# Side-chain swaps in a nanobody directed at a haloarchaeal output domain

The starting design is a 118-residue nanobody (VHH), modelled against a Halobacterial output domain-containing protein from Haloarchaeobius. Its three binding loops, CDR1 to CDR3, and part of its framework face a largely helical surface where acidic residues surround hydrophobic patches. All structures and binding effects described here are computed, and none has been tested by experiment.

Target sequence: MHEDEHTESKATVQRQFDFEGIDPSMAVVQTLAEATEQPPLQVETLFDYIDPDALDTLLRSSGHGDFEPVTSVVFSIEERTVTVGCDGFVVVAGP

Starting nanobody sequence: QVQLVEYGGGSVQAGGYLRLSCVASGSNSSNYAMGWYRQAPGKERELVASIQGDYPFPYADSVKGRFTISRDNAKNTVYLQMNSLKPEDTAVYYCAAADQRYRSTIYWGQGTQVTVSS

Predicted complex (target, then binder):
Amino acid sequence: MHEDEHTESKATVQRQFDFEGIDPSMAVVQTLAEATEQPPLQVETLFDYIDPDALDTLLRSSGHGDFEPVTSVVFSIEERTVTVGCDGFVVVAGP
Amino acid sequence: QVQLVEYGGGSVQAGGYLRLSCVASGSNSSNYAMGWYRQAPGKERELVASIQGDYPFPYADSVKGRFTISRDNAKNTVYLQMNSLKPEDTAVYYCAAADQRYRSTIYWGQGTQVTVSS
Repeated sequence: MHEDEHTESKATVQRQFDFEGIDPSMAVVQTLAEATEQPPLQVETLFDYIDPDALDTLLRSSGHGDFEPVTSVVFSIEERTVTVGCDGFVVVAGP
Repeated sequence: QVQLVEYGGGSVQAGGYLRLSCVASGSNSSNYAMGWYRQAPGKERELVASIQGDYPFPYADSVKGRFTISRDNAKNTVYLQMNSLKPEDTAVYYCAAADQRYRSTIYWGQGTQVTVSS
């Protein structure tokens, strides 16, 4: 009955950011650090998995016309799924 | 480039307290991972406490319950409150920062001496 009570789950961490004050790539790093609970300065970098500049460019390309060409980016880091919305919402789910 | 300057080191009796501060300058440095390392004579430099944005992580076992890391993003400053100091805490304390998006060099401060006498 209580087989899972000693197992901690970090299945989903959600954070809201203002991308005028922080780059999307940095918001991902901060959210991943919380989800993994690994001390920063000792974790692998975001660049090992996705180009941070490409991510920032995609999410900052909006606001020129009548509609939003990119609303979110979804990608995987190992066994985790990362979702970054143009509205500043970052979700790290898994494993 | 990021530059780090430590303040608050000094000499104190065992049982006392000190507060270290590290002022960071440079673009986007307020979002970098930051932490405090220390190096005692004859020992390897060790991570004491770290923070990403405003999220603090678990401390080294030797300081847990006595030291607290915090950050004031408006001032680009990270603090280490050191309570119940022991002679074993004697070391040079270094502020460190890094952009965890890239494989970049860790930026280091000059270090500040903390001496705890019995």

Residues are numbered sequentially along each chain, not by an antibody scheme. The binder's CDR3 reaches target Asp23, Asp48 and Asp53 through Arg101, Arg103 and Tyr102, respectively. In CDR2, Gln52 and Phe57 lie against target Ala33 and Pro40, while framework Tyr37 meets target Leu41. Every swap is in the binder, and each variant is compared with the current lead, initially this design.

## 1. Asp54→Gly, Arg101→Asn, Tyr102→Ile

These swaps are predicted to be very harmful, leaving no reliable binding arrangement. In the lead, Arg101 forms a salt bridge with target Asp23 and lies along Ser25, Met26, Val29 and Pro52, while Tyr102 hydrogen-bonds to target Asp53. Asparagine lacks arginine's charge and reach, and isoleucine has no hydroxyl. These losses probably outweigh that of CDR2's Asp54, which only grazes target Arg15.

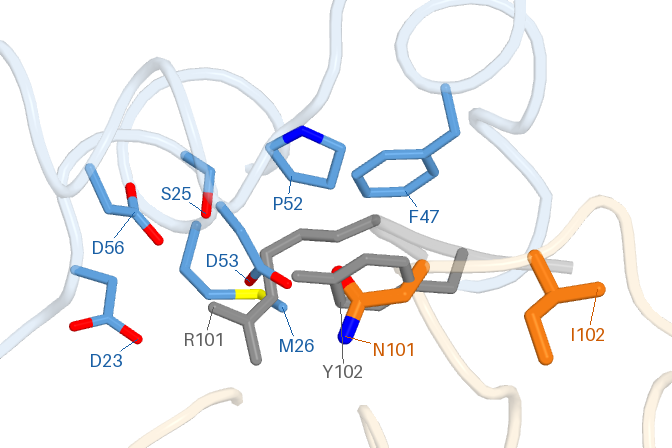
Arg101→Asn and Tyr102→Ile near target Asp23, Met26 and Asp53, with old side chains gray, new ones orange and target residues blue. Only one of the repeated predictions is pictured each time, with dashes for its possible hydrogen bonds; some don't hold up in repeat predictions, and the text doesn't count them.

## 2. Asn28→Arg, Ile51→Ala, Arg101→Asn

The variant is predicted to be strongly harmful and cannot be placed with confidence. Asn28 in CDR1 has no stable contact to lose, and Ile51 in CDR2 only brushes target Pro40. Removing Arg101 is therefore the likeliest cause, and a new arginine elsewhere does not compensate.

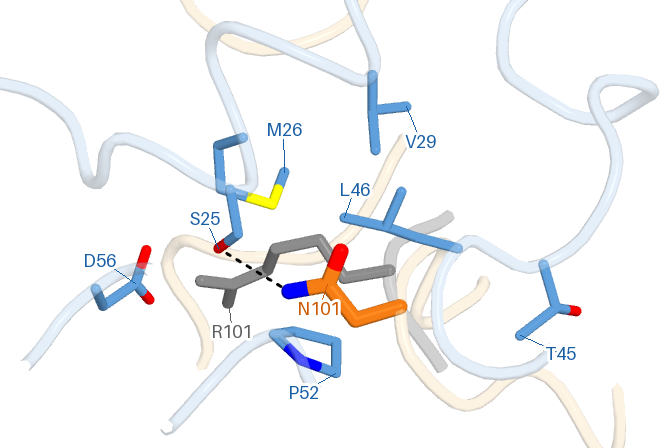
Arg101→Asn beside target Ser25, Met26, Val29 and Pro52.

## 3. Gly53→Asp, Asp99→Gly, Tyr102→Phe

This combination is also predicted to be very harmful, and its position on the target is uncertain. Phenylalanine keeps the ring of Tyr102 but drops the hydroxyl suited to bonding with target Asp53. The binder's Gly53 and Asp99 make only glancing contacts, with target Gln30 and Met26, but exchanging glycines can alter loop shape, and the new aspartate faces an acidic target.

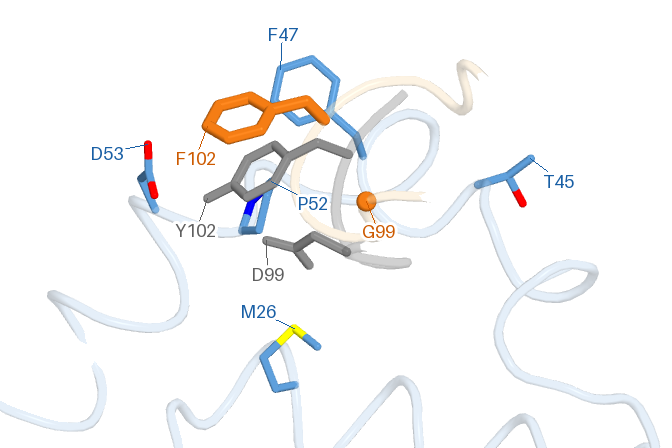
Tyr102→Phe and Asp99→Gly with target Met26, Phe47, Pro52 and Asp53.

## 4. Gly35→Val, Gln52→His, Arg101→Glu

The swaps are predicted to be severely harmful, with no convincing complex. Glutamate reverses the charge that pairs with target Asp23, so repulsion is plausible. Histidine replaces a flexible glutamine lying among target Val29, Gln30, Ala33 and Pro40, and valine adds bulk where CDR1 skims target Leu41.

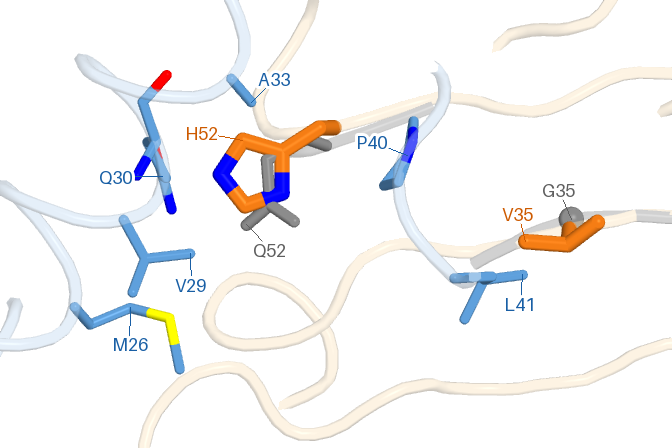
Gln52→His and Gly35→Val, overlaid on the lead's pose, near target Val29, Gln30, Pro40 and Leu41.

## 5. Asn31→Leu, Ile51→Leu, Arg101→Thr

Together these are predicted to be highly harmful, and no dependable pose emerges. Leucine is a conservative replacement for Ile51 and could in principle suit target Met26, which Asn31 touches. Threonine, however, is too short and uncharged to reproduce the interactions of Arg101, making it the main suspect.

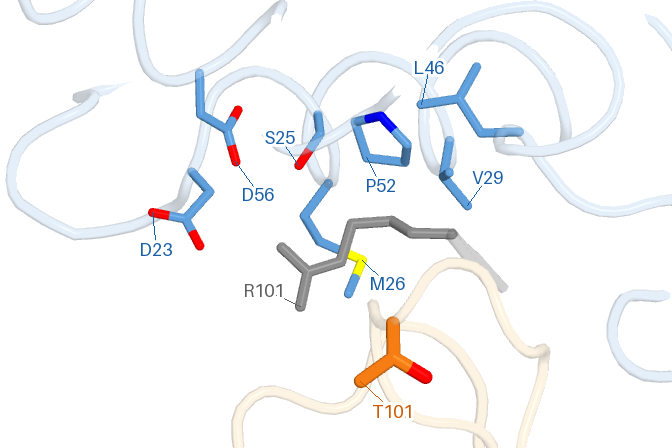
Arg101→Thr, overlaid on the lead's pose, with target Asp23, Ser25, Met26 and Pro52.

## 6. Asn31→Ser, Phe57→Gly, Gln100→Arg

The variant is predicted to be very harmful. It still docks, in a shifted position. Phe57 covers target Ala33 and the stretch from Glu37 to Pro40, whereas glycine offers only a backbone hydrogen bond to target Gln30. Ser31 all but loses target Met26. Arg100 trades a backbone bond with target Leu46 for bonds to the backbone of Leu41 and Val43. The new polar contacts apparently cannot repay the lost packing.

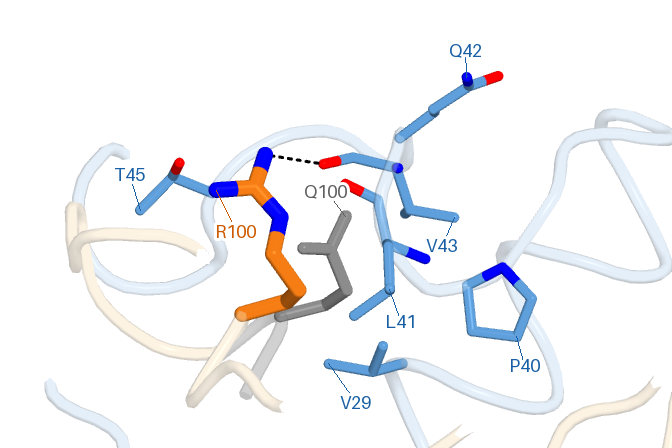
Gln100→Arg beside target Pro40, Leu41 and Val43.

## 7. Asn31→Tyr, Tyr32→Lys, Ser50→Asp

These swaps are predicted to be helpful, and all three are carried forward in a new lead. In CDR1, Tyr32 has no stable partner, but Lys32 forms a salt bridge with target Asp23 and rests against Met26. Tyr31 gives up its predecessor's contact with that methionine, and Asp50 touches target Pro40 as serine does. The lysine is an attractive explanation, although no variant isolates it.

The binder also shifts. Gln52 leaves target Ala33, reaches Met26 and hydrogen-bonds to Gln30, while Asp54 makes a backbone bond with target Gly21. In this pose Tyr55 lies against target Phe17, Gly21 and Ile22, and Arg101 pairs with target Asp53 and Asp56.

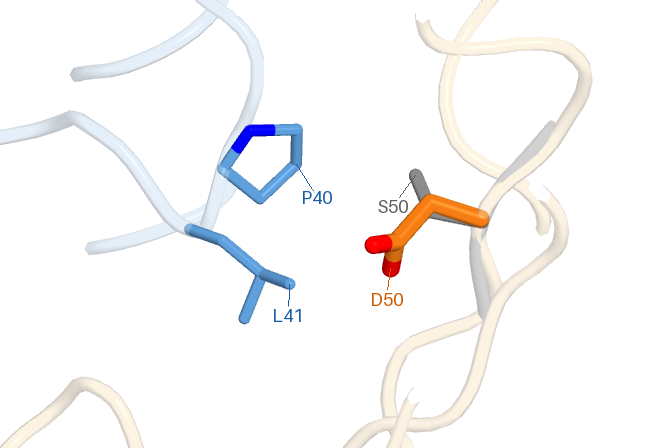
Ser50→Asp near target Pro40 and Leu41, with the old binder overlaid on the new pose.

## 8. Asp50→Gly, Pro58→Asn, Tyr102→Gln

Against the new lead, this set is predicted to be strongly harmful and yields no trustworthy pose. Tyr102 now rests on target Phe47 and Pro52 while bonding to Asp53. Glutamine can hydrogen-bond but has no aromatic face. Glycine also removes the side chain touching target Pro40, and replacing Pro58, at the margin of the interface, may loosen CDR2.

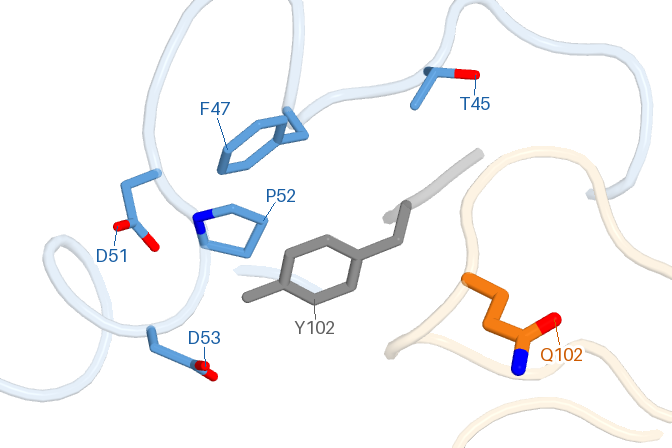
Tyr102→Gln, overlaid on the lead's pose, with target Phe47, Pro52 and Asp53.

## 9. Asp50→Asn, Gln52→Leu, Gly53→Leu

This remodelling of CDR2 is predicted to be very harmful, and the docking becomes unreliable. Leucine cannot make the side-chain hydrogen bond from Gln52 to target Gln30. Leu53 brings nonpolar bulk where glycine just reaches target Gly21 and Ile22, and Asn50 removes a charge beside target Pro40. Their separate effects are unknown.

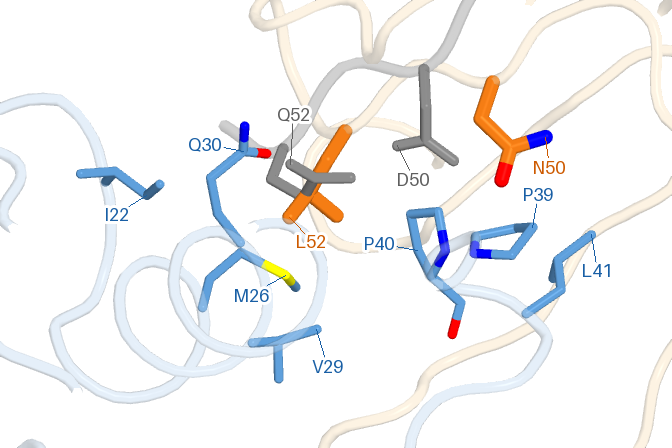
Gln52→Leu and Asp50→Asn near target Met26, Gln30 and Pro40.

## 10. Pro56→Glu, Phe57→Leu, Tyr102→Ile

The three swaps are predicted to be highly harmful, with no well-defined complex. Phe57 spans target Gln30, Ala33, Glu34 and Pro40, and Tyr102 covers target Phe47 and Pro52. Aliphatic replacements keep hydrophobicity but lose the flat rings, suggesting that shape matters. Glu56 also replaces a rigid proline near target Gln30 with a negative charge.

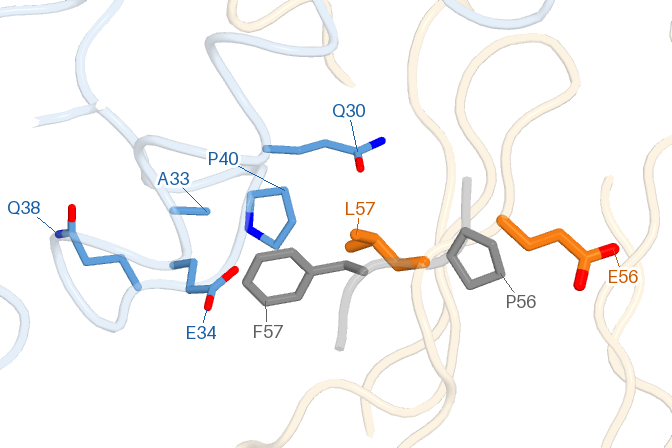
Phe57→Leu and Pro56→Glu beside target Gln30, Ala33, Glu34 and Pro40.

## 11. Asp50→Ser, Gln100→Arg, Arg101→Ser

The variant is predicted to be severely harmful and finds no secure placement. Serine at 101 cannot reach across to target Asp53 and Asp56. The new arginine next door is apparently no substitute, perhaps because Gln100 faces a nonpolar patch of target Val29, Pro40 and Leu41. The accompanying return to Ser50 cannot be judged separately.

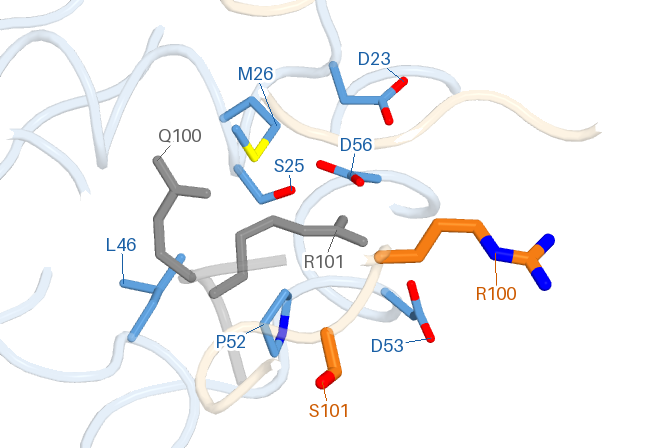
Arg101→Ser and Gln100→Arg, overlaid on the lead's pose, with target Met26, Asp53 and Asp56.

## 12. Tyr55→His, Gln100→Trp, Tyr102→Thr

These changes are predicted to be very harmful, leaving the pose unresolved. Tyr55 combines hydrophobic contact with a hydrogen bond to the backbone of target Asp18, which the shorter histidine may not reach. Threonine removes the ring lying on target Phe47, and tryptophan may be too large for the space Gln100 occupies.

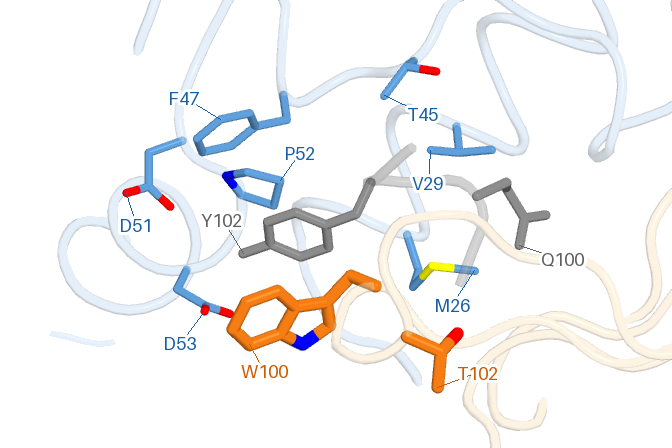
Gln100→Trp and Tyr102→Thr, overlaid on the lead's pose, near target Val29, Phe47 and Asp53.

## 13. Pro56→Leu, Pro58→Thr, Tyr102→Phe

This variant is predicted to be strongly harmful, again without a credible docking. As in variant 3, Phe102 lacks the hydroxyl for bonding to target Asp53. Both prolines touch the target only lightly, but they flank the binder's Phe57 and may hold it in place, so the hydroxyl cannot take all the blame.

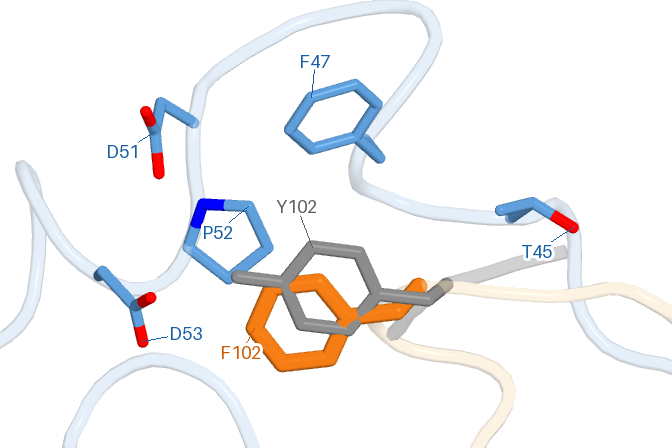
Tyr102→Phe beside target Phe47, Pro52 and Asp53.

## 14. Asp50→Glu, Tyr55→Phe, Pro58→Leu

The combination is predicted to be very harmful, and the model cannot settle on a pose. Phe55 could still cover target Phe17 and Ile22, but its side chain cannot bond to the Asp18 backbone. Glutamate lengthens the acid beside target Pro40, and leucine removes a backbone constraint. Even conservative swaps may be costly in combination.

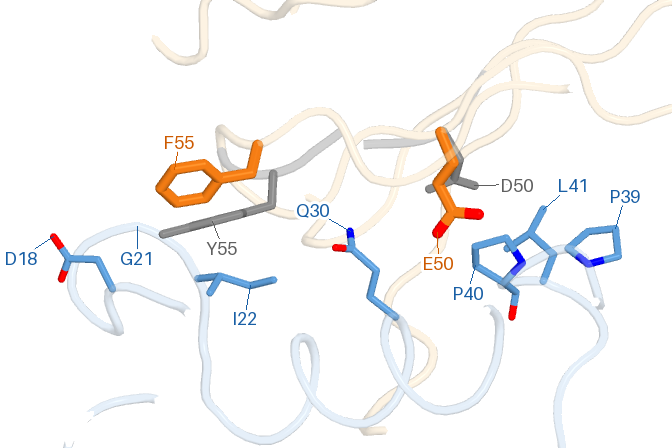
Tyr55→Phe and Asp50→Glu, overlaid on the lead's pose, with target Asp18, Ile22 and Pro40.

## 15. Arg101→Leu, Arg103→Ser, Ile106→Phe

These CDR3 swaps are predicted to be highly harmful. A complex still forms in the model and shows what is lost. Leu101 keeps only the contact with target Met26, giving up the salt bridges to Asp53 and Asp56 and the hydrogen bonds to Ser25, Leu46 and Phe47. Ser103 loses target Asp48 and Thr45, and Gln100 lifts off target Val29 and Pro40. Phe106 touches target Leu41 as isoleucine does, so the missing arginines probably account for most of the damage.

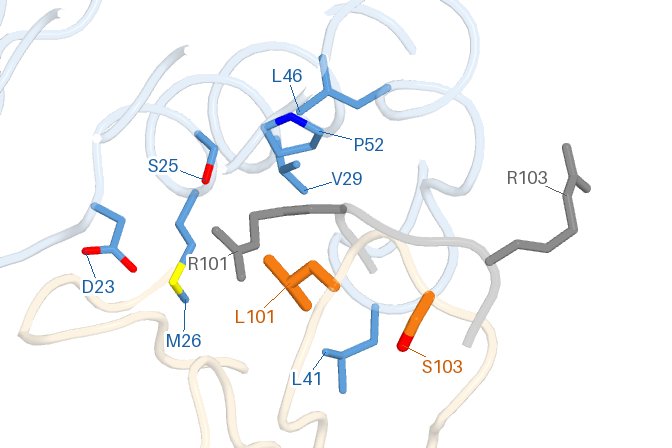
Arg101→Leu and Arg103→Ser near target Ser25, Met26, Leu46 and Pro52.

## 16. Gln52→Phe, Tyr55→Arg, Phe57→Leu

The swaps are predicted to be severely harmful, and no pose is well supported. Phe52 cannot keep the side-chain bond to target Gln30, and Leu57 offers less surface to target Ala33 and Pro40. Arginine might seem suited to an acidic target, but position 55 faces the hydrophobic target residues Phe17 and Ile22.

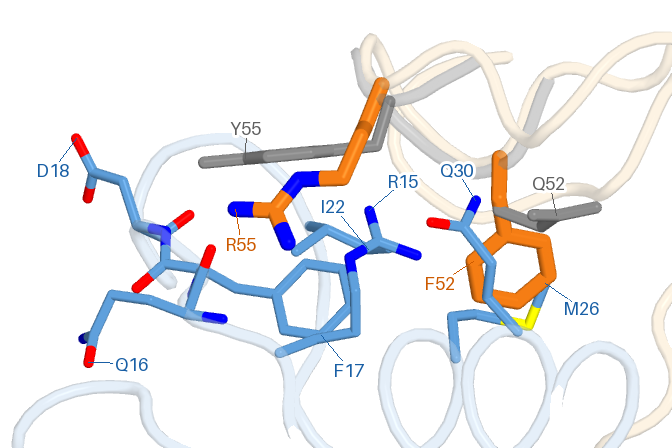
Gln52→Phe and Tyr55→Arg, overlaid on the lead's pose, with target Phe17, Asp18, Ile22 and Gln30.

## 17. Tyr55→Arg, Gln100→Leu, Arg101→Ser

This set is predicted to be very harmful, with the binder's placement left in doubt. Leucine is chemically reasonable against target Val29, Pro40 and Leu41. Any benefit is hidden, however, by the simultaneous loss of the Tyr55 ring and the Arg101 salt bridges.

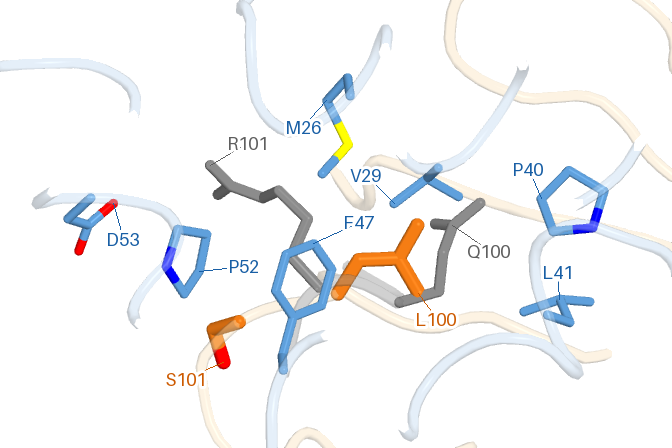
Arg101→Ser and Gln100→Leu near target Val29, Pro40, Leu41 and Asp53.

## 18. Asp50→Ile, Phe57→Ile, Arg101→Ser

The variant is predicted to be strongly harmful and lacks a reliable binding mode. Isoleucines at 50 and 57 offer nonpolar surface to target Pro40, but a branched chain may fit poorly where the phenylalanine ring lies. Ser101 again removes the charge facing target Asp53 and Asp56.

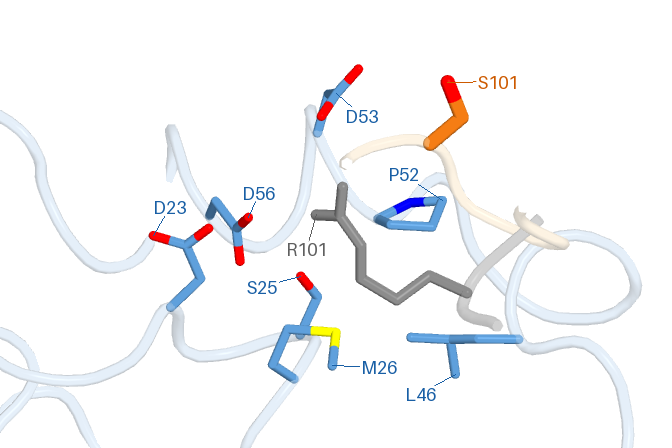
Arg101→Ser, overlaid on the lead's pose, with target Ser25, Pro52, Asp53 and Asp56.

## 19. Gly53→Gln, Ala96→Tyr, Ile106→Val

These swaps are predicted to be helpful, and all three are kept. Where glycine only skims the surface, Gln53 lies against target Ile22, Asp23 and Met26 and hydrogen-bonds to both the side chain and backbone of Asp23. Its neutral amide may suit this spot better than the aspartate or leucine tried earlier alongside other swaps.

In CDR3, Tyr96 turns a marginal contact with target Leu41 into close packing. Val106 still touches that leucine, and framework Trp108 joins them, while Gln52 loses target Pro40. The gain could come from either region or both.

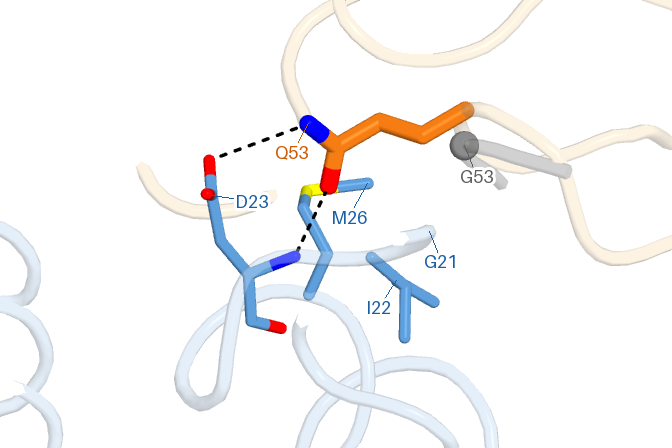
Gly53→Gln beside target Gly21, Ile22, Asp23 and Met26.

## What the target asks of a binder

Variant 19 is the best design overall, predicted to be far better than the start and modelled with a confident interface. It carries Asn31→Tyr, Tyr32→Lys, Ser50→Asp, Gly53→Gln, Ala96→Tyr and Ile106→Val.

Final nanobody sequence: QVQLVEYGGGSVQAGGYLRLSCVASGSNSSYKAMGWYRQAPGKERELVADIQQDYPFPYADSVKGRFTISRDNAKNTVYLQMNSLKPEDTAVYYCYAADQRYRSTVYWGQGTQVTVSS

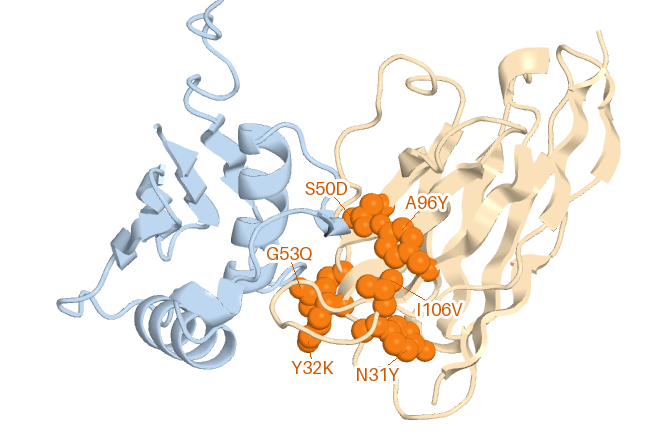
The final complex, with the target pale blue, the binder pale orange and side chains that differ from the start as orange spheres.

The predictions favor long, positive side chains aimed at particular target acids: Arg101 at Asp53 and Asp56, Lys32 at Asp23, and Arg103 at Asp48. They favor tyrosines at binder positions 55 and 102, where a ring covers hydrophobic surface beside a hydrogen-bond acceptor, and phenylalanine at 57 over target Ala33 and Pro40. Glutamines at 52 and 53 suit target Gln30 and Asp23, while target Leu41 is enclosed by the binder's Tyr37, Tyr96, Val106 and Trp108.

The predictions disfavor replacing Arg101, removing the rings at 55, 57 and 102 or the tyrosine hydroxyls, and pointing positive charge at nonpolar patches. Because swaps always come in groups, these preferences are inferences, best supported at positions 101 and 102. The modelled gains come from keeping those anchors while giving underused positions a side chain that matches the neighbouring target surface.